Side-chain replacements in a nanobody against a PemK/MazF family toxin

The nanobody covers a patch of strands, edged by short helices and loops, on a bacterial PemK/MazF family toxin from a type II toxin-antitoxin system. On this surface, hydrophobic side chains lie next to charged ones. All structures and binding outcomes described here are computed predictions, not measurements.

The target sequence is: MRRIVRGEVWIVDLGYQGKIRPCVVISQEPEDIDRDLRTVAPFTTQPRRSRFEVPLDVPALSREKSVVDAQNLMTTTSSKFLRKVGRLSGVQLDEVCAAARAWLEL

The starting nanobody sequence is: QLQLVESGGGLVQAGGSMRLSCAASGFLDDDIIGWHRQAPGKQRELVAKIDRGVTSYDDSVKGRFTISRDNTKNTVYLQMNSLKVEDTAVYYCAAYRIRGSDIKAYWGQGTQVTVSS

Predicted complex (target, then binder):
Amino acid sequence: MRRIVRGEVWIVDLGYQGKIRPCVVISQEPEDIDRDLRTVAPFTTQPRRSRFEVPLDVPALSREKSVVDAQNLMTTTSSKFLRKVGRLSGVQLDEVCAAARAWLEL
Amino acid sequence: QLQLVESGGGLVQAGGSMRLSCAASGFLDDDIIGWHRQAPGKQRELVAKIDRGVTSYDDSVKGRFTISRDNTKNTVYLQMNSLKVEDTAVYYCAAYRIRGSDIKAYWGQGTQVTVSS
């Protein structure tokens, strides 16, 4: 099973043509009995200053500031993960997860 | 604008071998290149991928298929051995080009592979 760890940033194929984004992994690693799924929050190139957007500094992604869209959570299989490009700090990951919890009212 | 053209498909008997080629107008060193397939009535699935020399495979083809890249020819290959009837599909070459957070996918037109029993 491919190792895809919470807090890592990956290029992920999220669906139909043109929907390939850098994403941060916010779910834990599945065990063998679990489904081969990960939940991610994508980085957006069209930020709109939503309270569910999280600006982060991720050097591998852009010369400009990167923004995570914690409202647009997506779950997919490990085969859709194309390349690991980085990993968030604990503080950065906490910010993304807090925005996601706020969006979901959890 | 990256152009991809697949070739090498055709009819082959089960147990046989076939090599597909994906000729590109020009790959970058850090492009991710993959082979997908789509059987009639099914969704397109990633079969094999190569990323800066590191390969990965879908479990259904592991041990039977090999992806490789020849940078001098701007070509990626899929060697398919021990072919099964369920490998019958249209095979597509795809390249993923990453520039910071901007990712573009390029697709070929596909080549038919038919495995007869």
């Amino acid at each position: 099973m491919r190792r895809i760890v919470r807090g890592e940033v990956w290029i992920v194929d999220l669906g139909y043509q043109g929907k390939i984004r850098p994403c941060v992994v916010i779910s834990q690693e599945p065990e063998d009995i679990d489904r081969d799924l990960r939940t991610v929050a994508p980085f957006t190139t069209q930020p709109r200053r939503s309270r569910f957007e999280v600006p982060l500094d991720v050097p591998a992604l852009s010369r400009e500031k990167s923004v995570v869209d914690a409202q647009n959570l997506m779950t997919t299989t490990s085969s859709k993960f194309l390349r690991k490009v980085g990993r968030l700090s604990g503080v950065q990951l906490d910010e993304v997860c807090a925005a996601a919890r706020a969006w979901l009212e959890l | 604008q990256l152009q991809l053209v697949e070739s090498g498909g055709g009819l082959v008997q089960a147990g046989g071998s076939m090599r597909l080629s994906c000729a590109a107008s020009g790959f970058l060193d850090d492009d991710i290149i993959g082979w997908h397939r789509q059987a009639p009535g099914k969704q397109r699935e990633l079969v094999a991928k190569i990323d800066r020399g590191v390969t990965s495979y879908d479990d259904s083809v592991k041990g039977r298929f090999t992806i490789s890249r020849d940078n001098t020819k701007n070509t990626v290959y899929l060697q398919m051995n021990s072919l099964k009837v369920e490998d019958t599909a249209v095979y597509y070459c795809a390249a993923y080009r990453i520039r910071g957070s901007d990712i573009k996918a390029y697709w070929g037109q596909g080549t038919q592979v038919t495995v007869s029993s």

Residues are numbered sequentially along each chain, not by an antibody scheme. At the start, the binder's CDR1 and CDR2 loops gather around target Leu82 and Arg83, while CDR3 extends over target Ile11, Ile20, Arg21 and Pro22. Each candidate is made from, and compared with, the best design so far, called the template.

The first candidate changes binder Ile32 to Glu in CDR1 and Ile98 to Asp in CDR3. Ile32 rests against target Leu82 and Arg83, and Ile98 against target Ile11 and Arg83. The modelled interface deteriorates sharply, and the nanobody can no longer be placed reliably on the toxin. Acids might seem natural partners for an arginine, but trading two hydrophobic side chains for charges probably costs more than pairing could return. Neither replacement can be blamed alone.

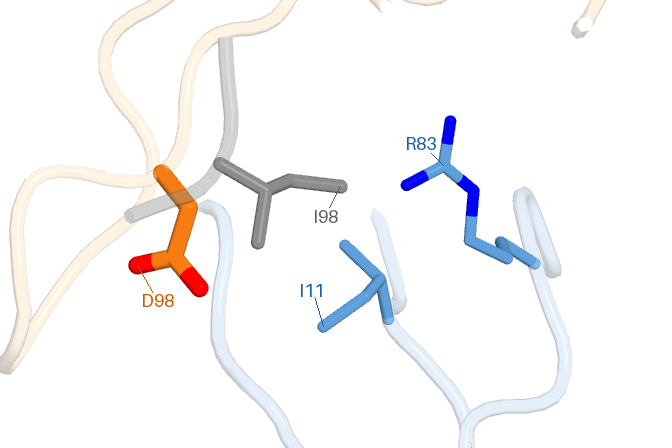
Ile98 to Asp, laid onto the template's pose near target Ile11 and Arg83, with the old side chain gray, the new one orange and target residues blue. Each close-up shows one of several predicted models, with close polar atoms joined by dashes; the text goes by what most predictions agree on, which may be fewer bonds.

The next candidate changes only binder Ile98 to Val, shortening the side chain that touches target Ile11 and Arg83. This is predicted to boost binding, and Val98 enters the template. Valine keeps the contact with Ile11 and gives up Arg83, which gains a salt bridge to binder Asp30. A smaller hydrophobic group may fit better here, leaving the arginine room to settle.

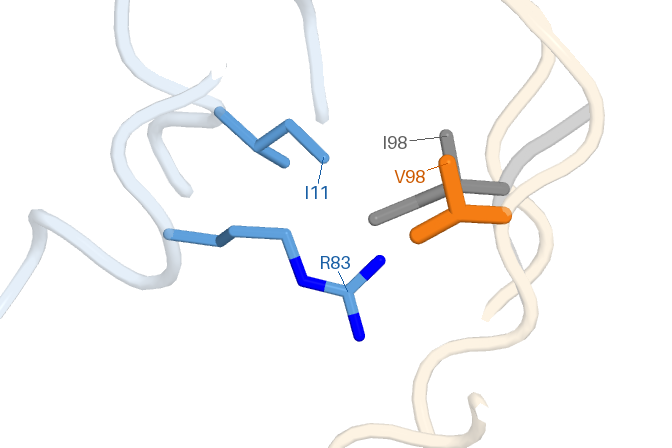
Ile98 to Val, with target Ile11 and Arg83.

The same shortening in CDR1, Ile32 to Val, alters a binder residue lying against target Leu82 and Arg83. Predicted binding diminishes greatly. Val32 reaches only Arg83, and the loss spreads: binder Asp30 loses its salt bridge, Arg52 comes off target Arg83, and Val98 comes off target Ile11. Isoleucine's extra carbon seems to help seat all three loops by reaching Leu82.

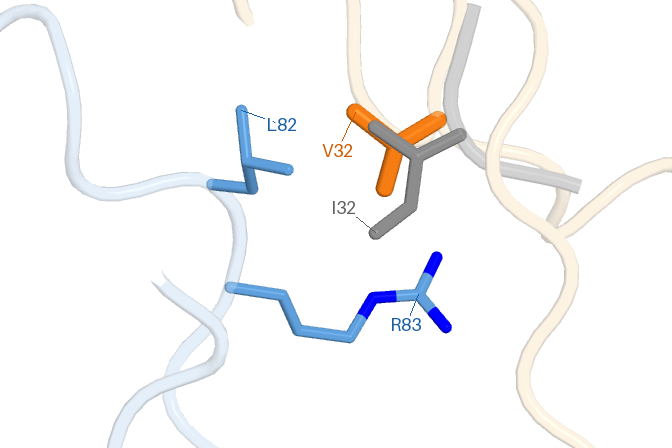
Ile32 to Val, with target Leu82 and Arg83.

Binder Asp51, in CDR2, forms a salt bridge with target Arg83. Changing Asp51 to Leu makes the modelled interface deteriorate severely, leaving no dependable binding arrangement to inspect. Leucine has roughly the shape of aspartate but no charge, so the likely cause is that the arginine loses its counter-charge.

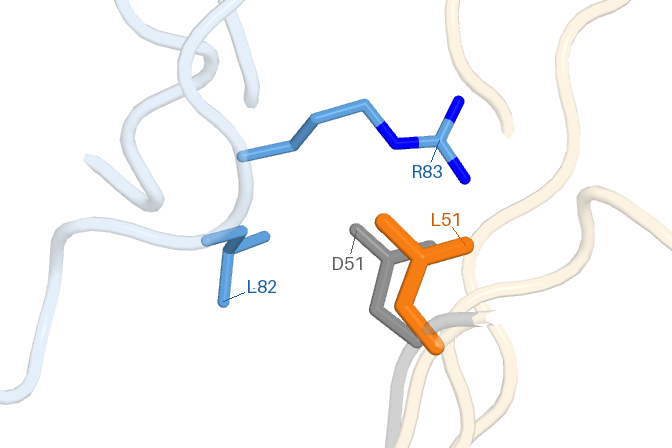
Asp51 to Leu, laid onto the template's pose beside target Leu82 and Arg83.

In CDR3, binder Ser101 touches target Leu61 and makes a hydrogen bond through its backbone to target Arg21. Changing Ser101 to Phe leaves predicted binding about the same, and the template stays. The ring meets target Phe43, Leu61, Ser62 and Ser66, but the bond to Arg21 and the salt bridge from binder Asp30 disappear. The gains and losses may simply cancel.

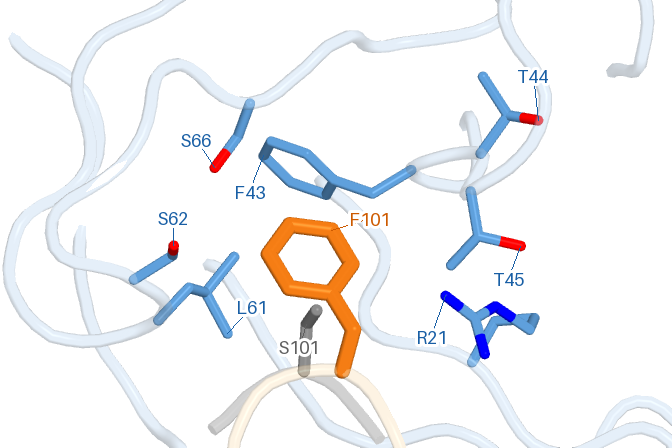
Ser101 to Phe, with target residues including Arg21, Phe43, Leu61 and Ser66.

Asp30 to Arg reverses a charge in the binder's CDR1, where the aspartate holds target Arg83 by both a backbone hydrogen bond and a salt bridge. The replacement is predicted to diminish binding. The backbone bond survives, but the salt bridge goes, as does the contact between binder Arg52 and Arg83. Another positive charge is probably unwelcome near these arginines.

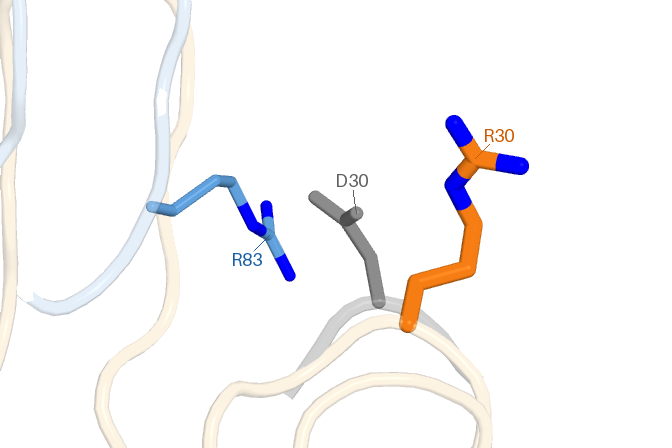
Asp30 to Arg, with target Arg83.

Another candidate changes binder Ser101 to Met, again replacing the serine that contacts target Arg21 and Leu61. The modelled interface improves, and Met101 is carried forward. Methionine lies against target Phe43, Thr45 and Leu61, and its flexible chain may follow this surface more easily than a rigid ring does. The salt bridge from binder Asp30 is lost, so an improvement does not require it.

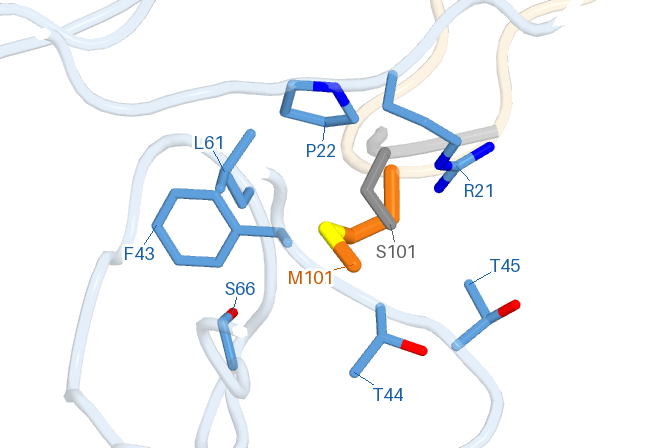
Ser101 to Met, with target residues including Arg21, Phe43, Thr45 and Leu61.

Binder Ile32 to Val is now paired with Met101 to Asn. The isoleucine touches target Leu82 and Arg83, and the methionine target Phe43, Thr45 and Leu61. Together the replacements are predicted to diminish binding greatly. Asn101 keeps Leu61 and bonds to the backbone of target Ser62, but leaves Phe43 and Thr45. Val32 again misses Leu82, and binder Arg52 loses Arg83. Since Val32 is already very costly alone, the asparagine's share is unclear.

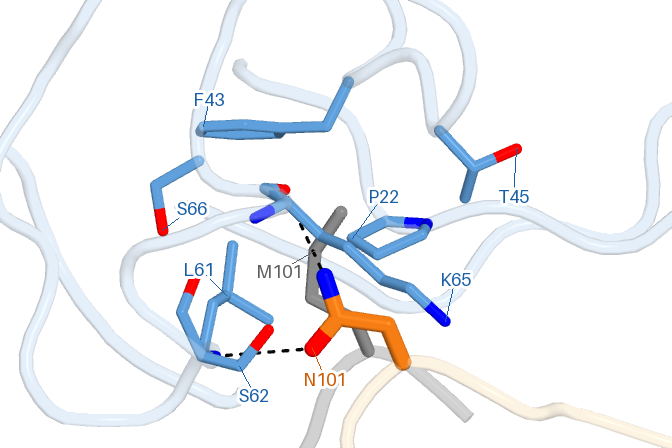
Met101 to Asn, with target residues including Phe43, Thr45, Leu61 and Ser62.

Tyr57 to Leu alters a residue of the binder's CDR2 that has no lasting contact with the toxin. The modelled interface is essentially unchanged, and the template keeps its tyrosine. Leucine makes no regular contact either, which probably explains the indifference.

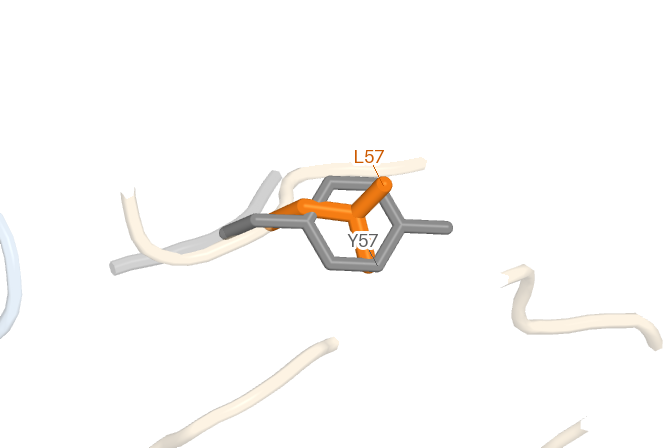
Tyr57 to Leu, with no target residue near enough to be drawn.

A further candidate combines binder Ile32 to Val with Met101 to Phe, changing the side chains on target Leu82 and Arg83 and on target Phe43, Thr45 and Leu61. The modelled interface deteriorates steeply. Phe101 keeps methionine's partners and adds target Pro22 and Ser66, while binder Asp59 bonds to the backbone of target Met1. Yet Val32 still falls short of Leu82, and binder Arg52 parts from Arg83. Extra contacts elsewhere apparently cannot make up for that disturbance.

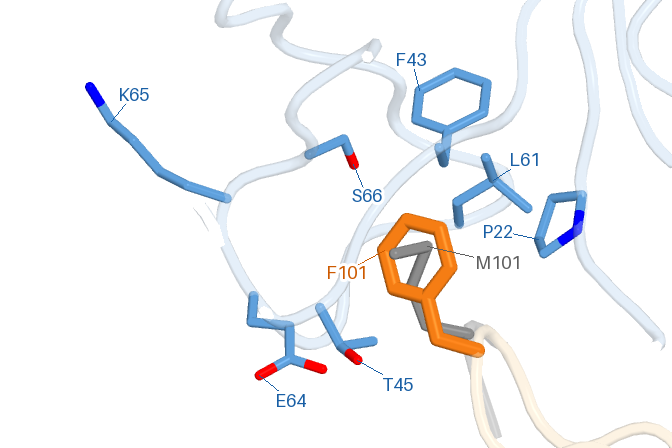
Met101 to Phe, with target residues including Pro22, Phe43, Thr45, Leu61 and Ser66.

Binder Val98 sits on target Ile11, and the next replacement is Val98 to Trp. It is predicted to diminish binding by a wide margin. Tryptophan retains Ile11 and also reaches target Leu61 and Val85, so the contacts alone do not explain the result. Its bulk may strain the fit of CDR3, which would agree with valine being favored over isoleucine here.

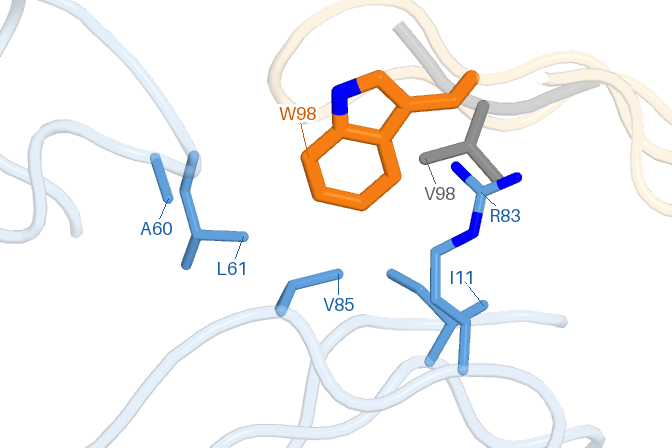
Val98 to Trp, with target residues including Ile11, Leu61 and Val85.

Met101 to Val puts a short, branched side chain where the binder meets target Phe43, Thr45 and Leu61. The modelled interface deteriorates. Valine touches target Pro22, Thr45 and Leu61, and binder Asp30 regains its salt bridge, but Phe43 is out of reach. Length combined with flexibility seems to be methionine's advantage.

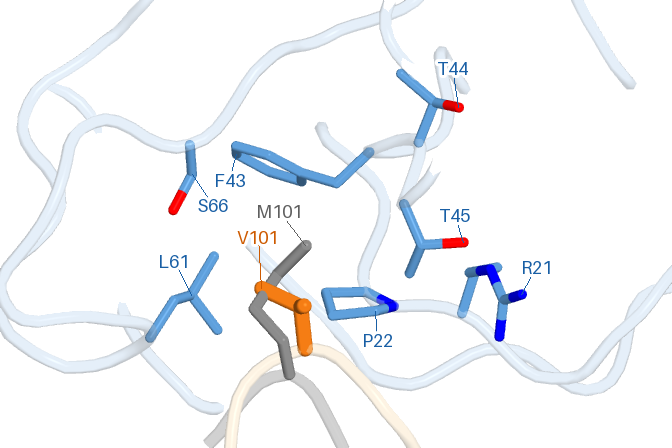
Met101 to Val, with target residues including Pro22, Phe43, Thr45 and Leu61.

The following candidate joins Gly100 to Trp with Met101 to Val. Binder Gly100 only grazes target Ala60 and Leu61, next to the methionine on target Phe43, Thr45 and Leu61. Predicted binding diminishes sharply. Trp100 lies against target Leu61 and Ser62, while Val101 keeps only Leu61. The drop exceeds that for Val101 alone, suggesting that tryptophan in this pairing crowds the loop or removes flexibility that glycine supplies.

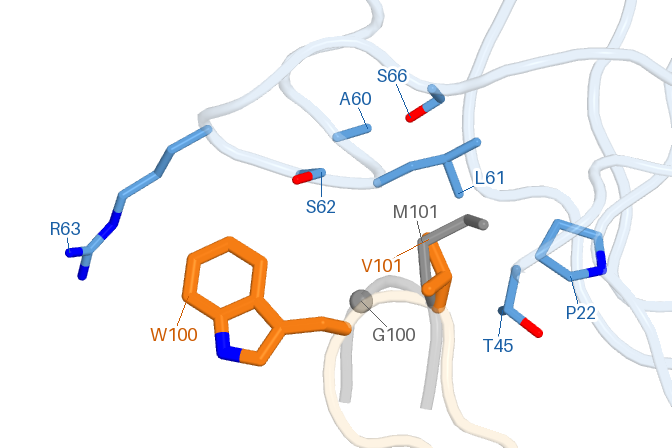
Gly100 to Trp and Met101 to Val, with target residues including Thr45, Ala60, Leu61 and Ser62.

Asp58 to Gly in CDR2 comes together with Tyr96 to Ile in CDR3. Binder Asp58 has no consistent target contact, whereas Tyr96 leans on target Ile20 and Leu82. The pair is predicted to boost binding, and both replacements join the template. Gly58 stays out of steady contact, Ile96 keeps both of tyrosine's partners, and the framework gains new bonds. Binder Arg44 forms a salt bridge with target Asp13 and a backbone hydrogen bond to target Lys80, and binder Leu46 bonds backbone to backbone with target Ser79. A smaller residue at 96 may let the framework approach, though neither replacement is tested alone.

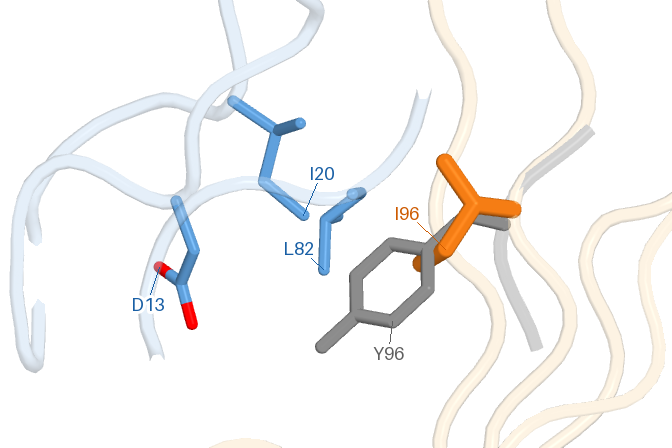
Tyr96 to Ile, with target Asp13, Ile20 and Leu82.

Binder Asp51 to Asn swaps the acid paired with target Arg83 for a neutral amide of similar size. The modelled interface deteriorates greatly. Asn51 still makes a hydrogen bond to Arg83, and binder Lys49 settles against target Leu82, but binder Ile32 loses Leu82 and binder Arg52 loses Arg83. Taken with the leucine result, this points to the negative charge itself as what matters at position 51.

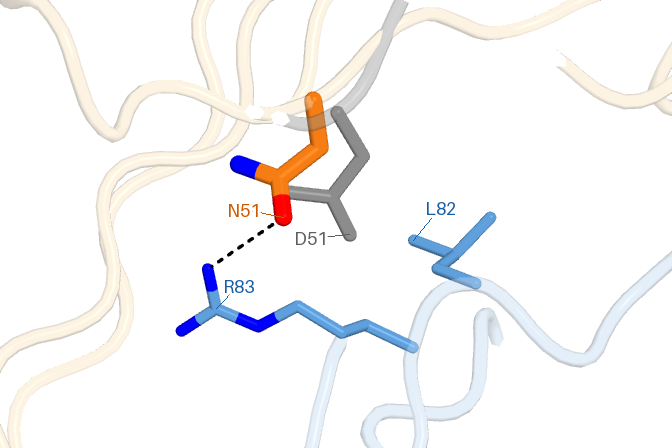
Asp51 to Asn, with target Leu82 and Arg83.

Next come Arg52 to Tyr and Ile96 to Leu. Binder Arg52 lies against target Arg83 despite their like charges, and Ile96 touches target Ile20 and Leu82. This candidate is predicted to diminish binding. Tyr52 keeps the Arg83 contact without the repulsion, but Leu96 loses Leu82, and the bond between binder Leu46 and target Ser79 disappears. Leucine's different branching may fit less well, although the two effects cannot be separated.

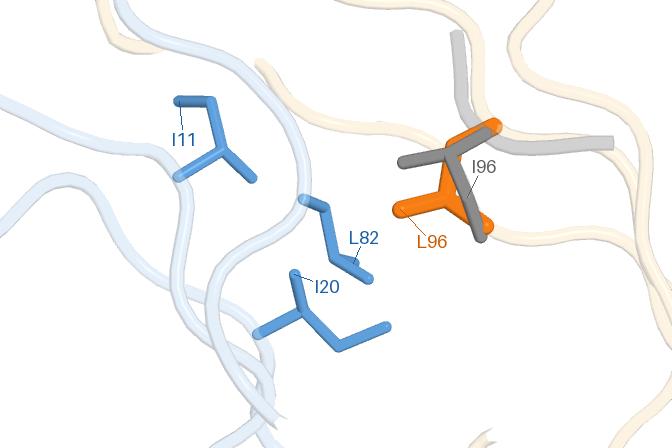
Ile96 to Leu, with target Ile11, Ile20 and Leu82.

Ile32 to Glu, this time alone, replaces the binder side chain spanning target Leu82 and Arg83. The modelled interface deteriorates severely. Glu32 touches only Arg83, and the nanobody shifts. Binder Ile96 picks up target Ile11 and a backbone bond to Arg83, but the framework loses its hold on target Ser79, Lys80 and Leu82, and binder Lys49 ends up near the like charge of target Arg2. A charged group appears to be a poor substitute for hydrophobic contact with Leu82.

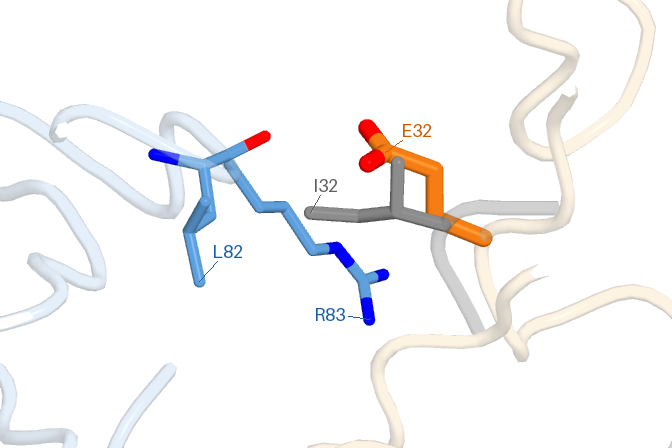
Ile32 to Glu, with the old binder laid onto the new pose beside target Leu82 and Arg83.

In CDR3, Val98 to Gln is combined with Gly100 to Leu. Binder Val98 rests on target Ile11, and Gly100 brushes target Pro22, Ala60 and Leu61. Predicted binding diminishes. Gln98 trades Ile11 for a hydrogen bond to target Arg83, and Leu100 settles on Leu61. The lost hydrophobic contact, a stiffer loop, or both could be responsible.

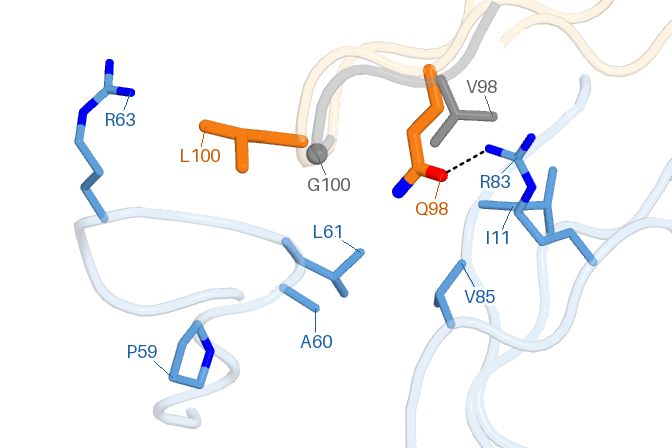
Val98 to Gln and Gly100 to Leu, with target residues including Ile11, Ala60, Leu61 and Arg83.

The best design overall carries Asp58 to Gly, Tyr96 to Ile, Ile98 to Val and Ser101 to Met. It is predicted to bind far better than the start, and its interface is modelled with confidence. Its sequence is: QLQLVESGGGLVQAGGSMRLSCAASGFLDDDIIGWHRQAPGKQRELVAKIDRGVTSYGDSVKGRFTISRDNTKNTVYLQMNSLKVEDTAVYYCAAIRVRGMDIKAYWGQGTQVTVSS

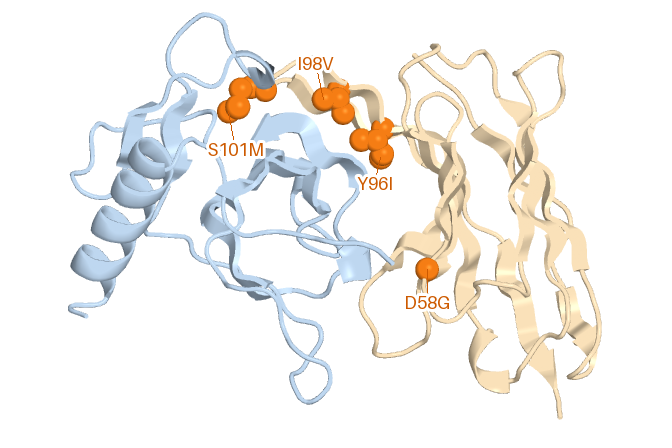
The final complex, with the target pale blue, the binder pale orange and the side chains that differ from the start as orange spheres.

The predictions favor, above all, a close fit around target Leu82 and Arg83. Binder position 51 needs a negative charge, supplied by aspartate, to pair with the arginine, and position 32 does best with isoleucine, which reaches both residues. Avoid neutralizing the former, shortening or charging the latter, or placing arginine at binder position 30.

Along CDR3, they favor hydrophobic side chains of the right size: a small valine at 98 on target Ile11, and a long, flexible methionine at 101 on target Phe43 and Leu61, where it also makes a backbone bond with Leu61. Binder Ile103, never varied, covers target Ile11, Ile20 and Pro22. Isoleucine at 96, in company with glycine at 58, spans target Ile20 and Leu82 and goes with framework bonds to target Asp13, Ser79 and Lys80. Avoid bulk at 98, and treat glycine at 100 as the safer choice, although its replacements come only in pairs. On this surface, a side chain that touches more of the target does not reliably improve predicted binding.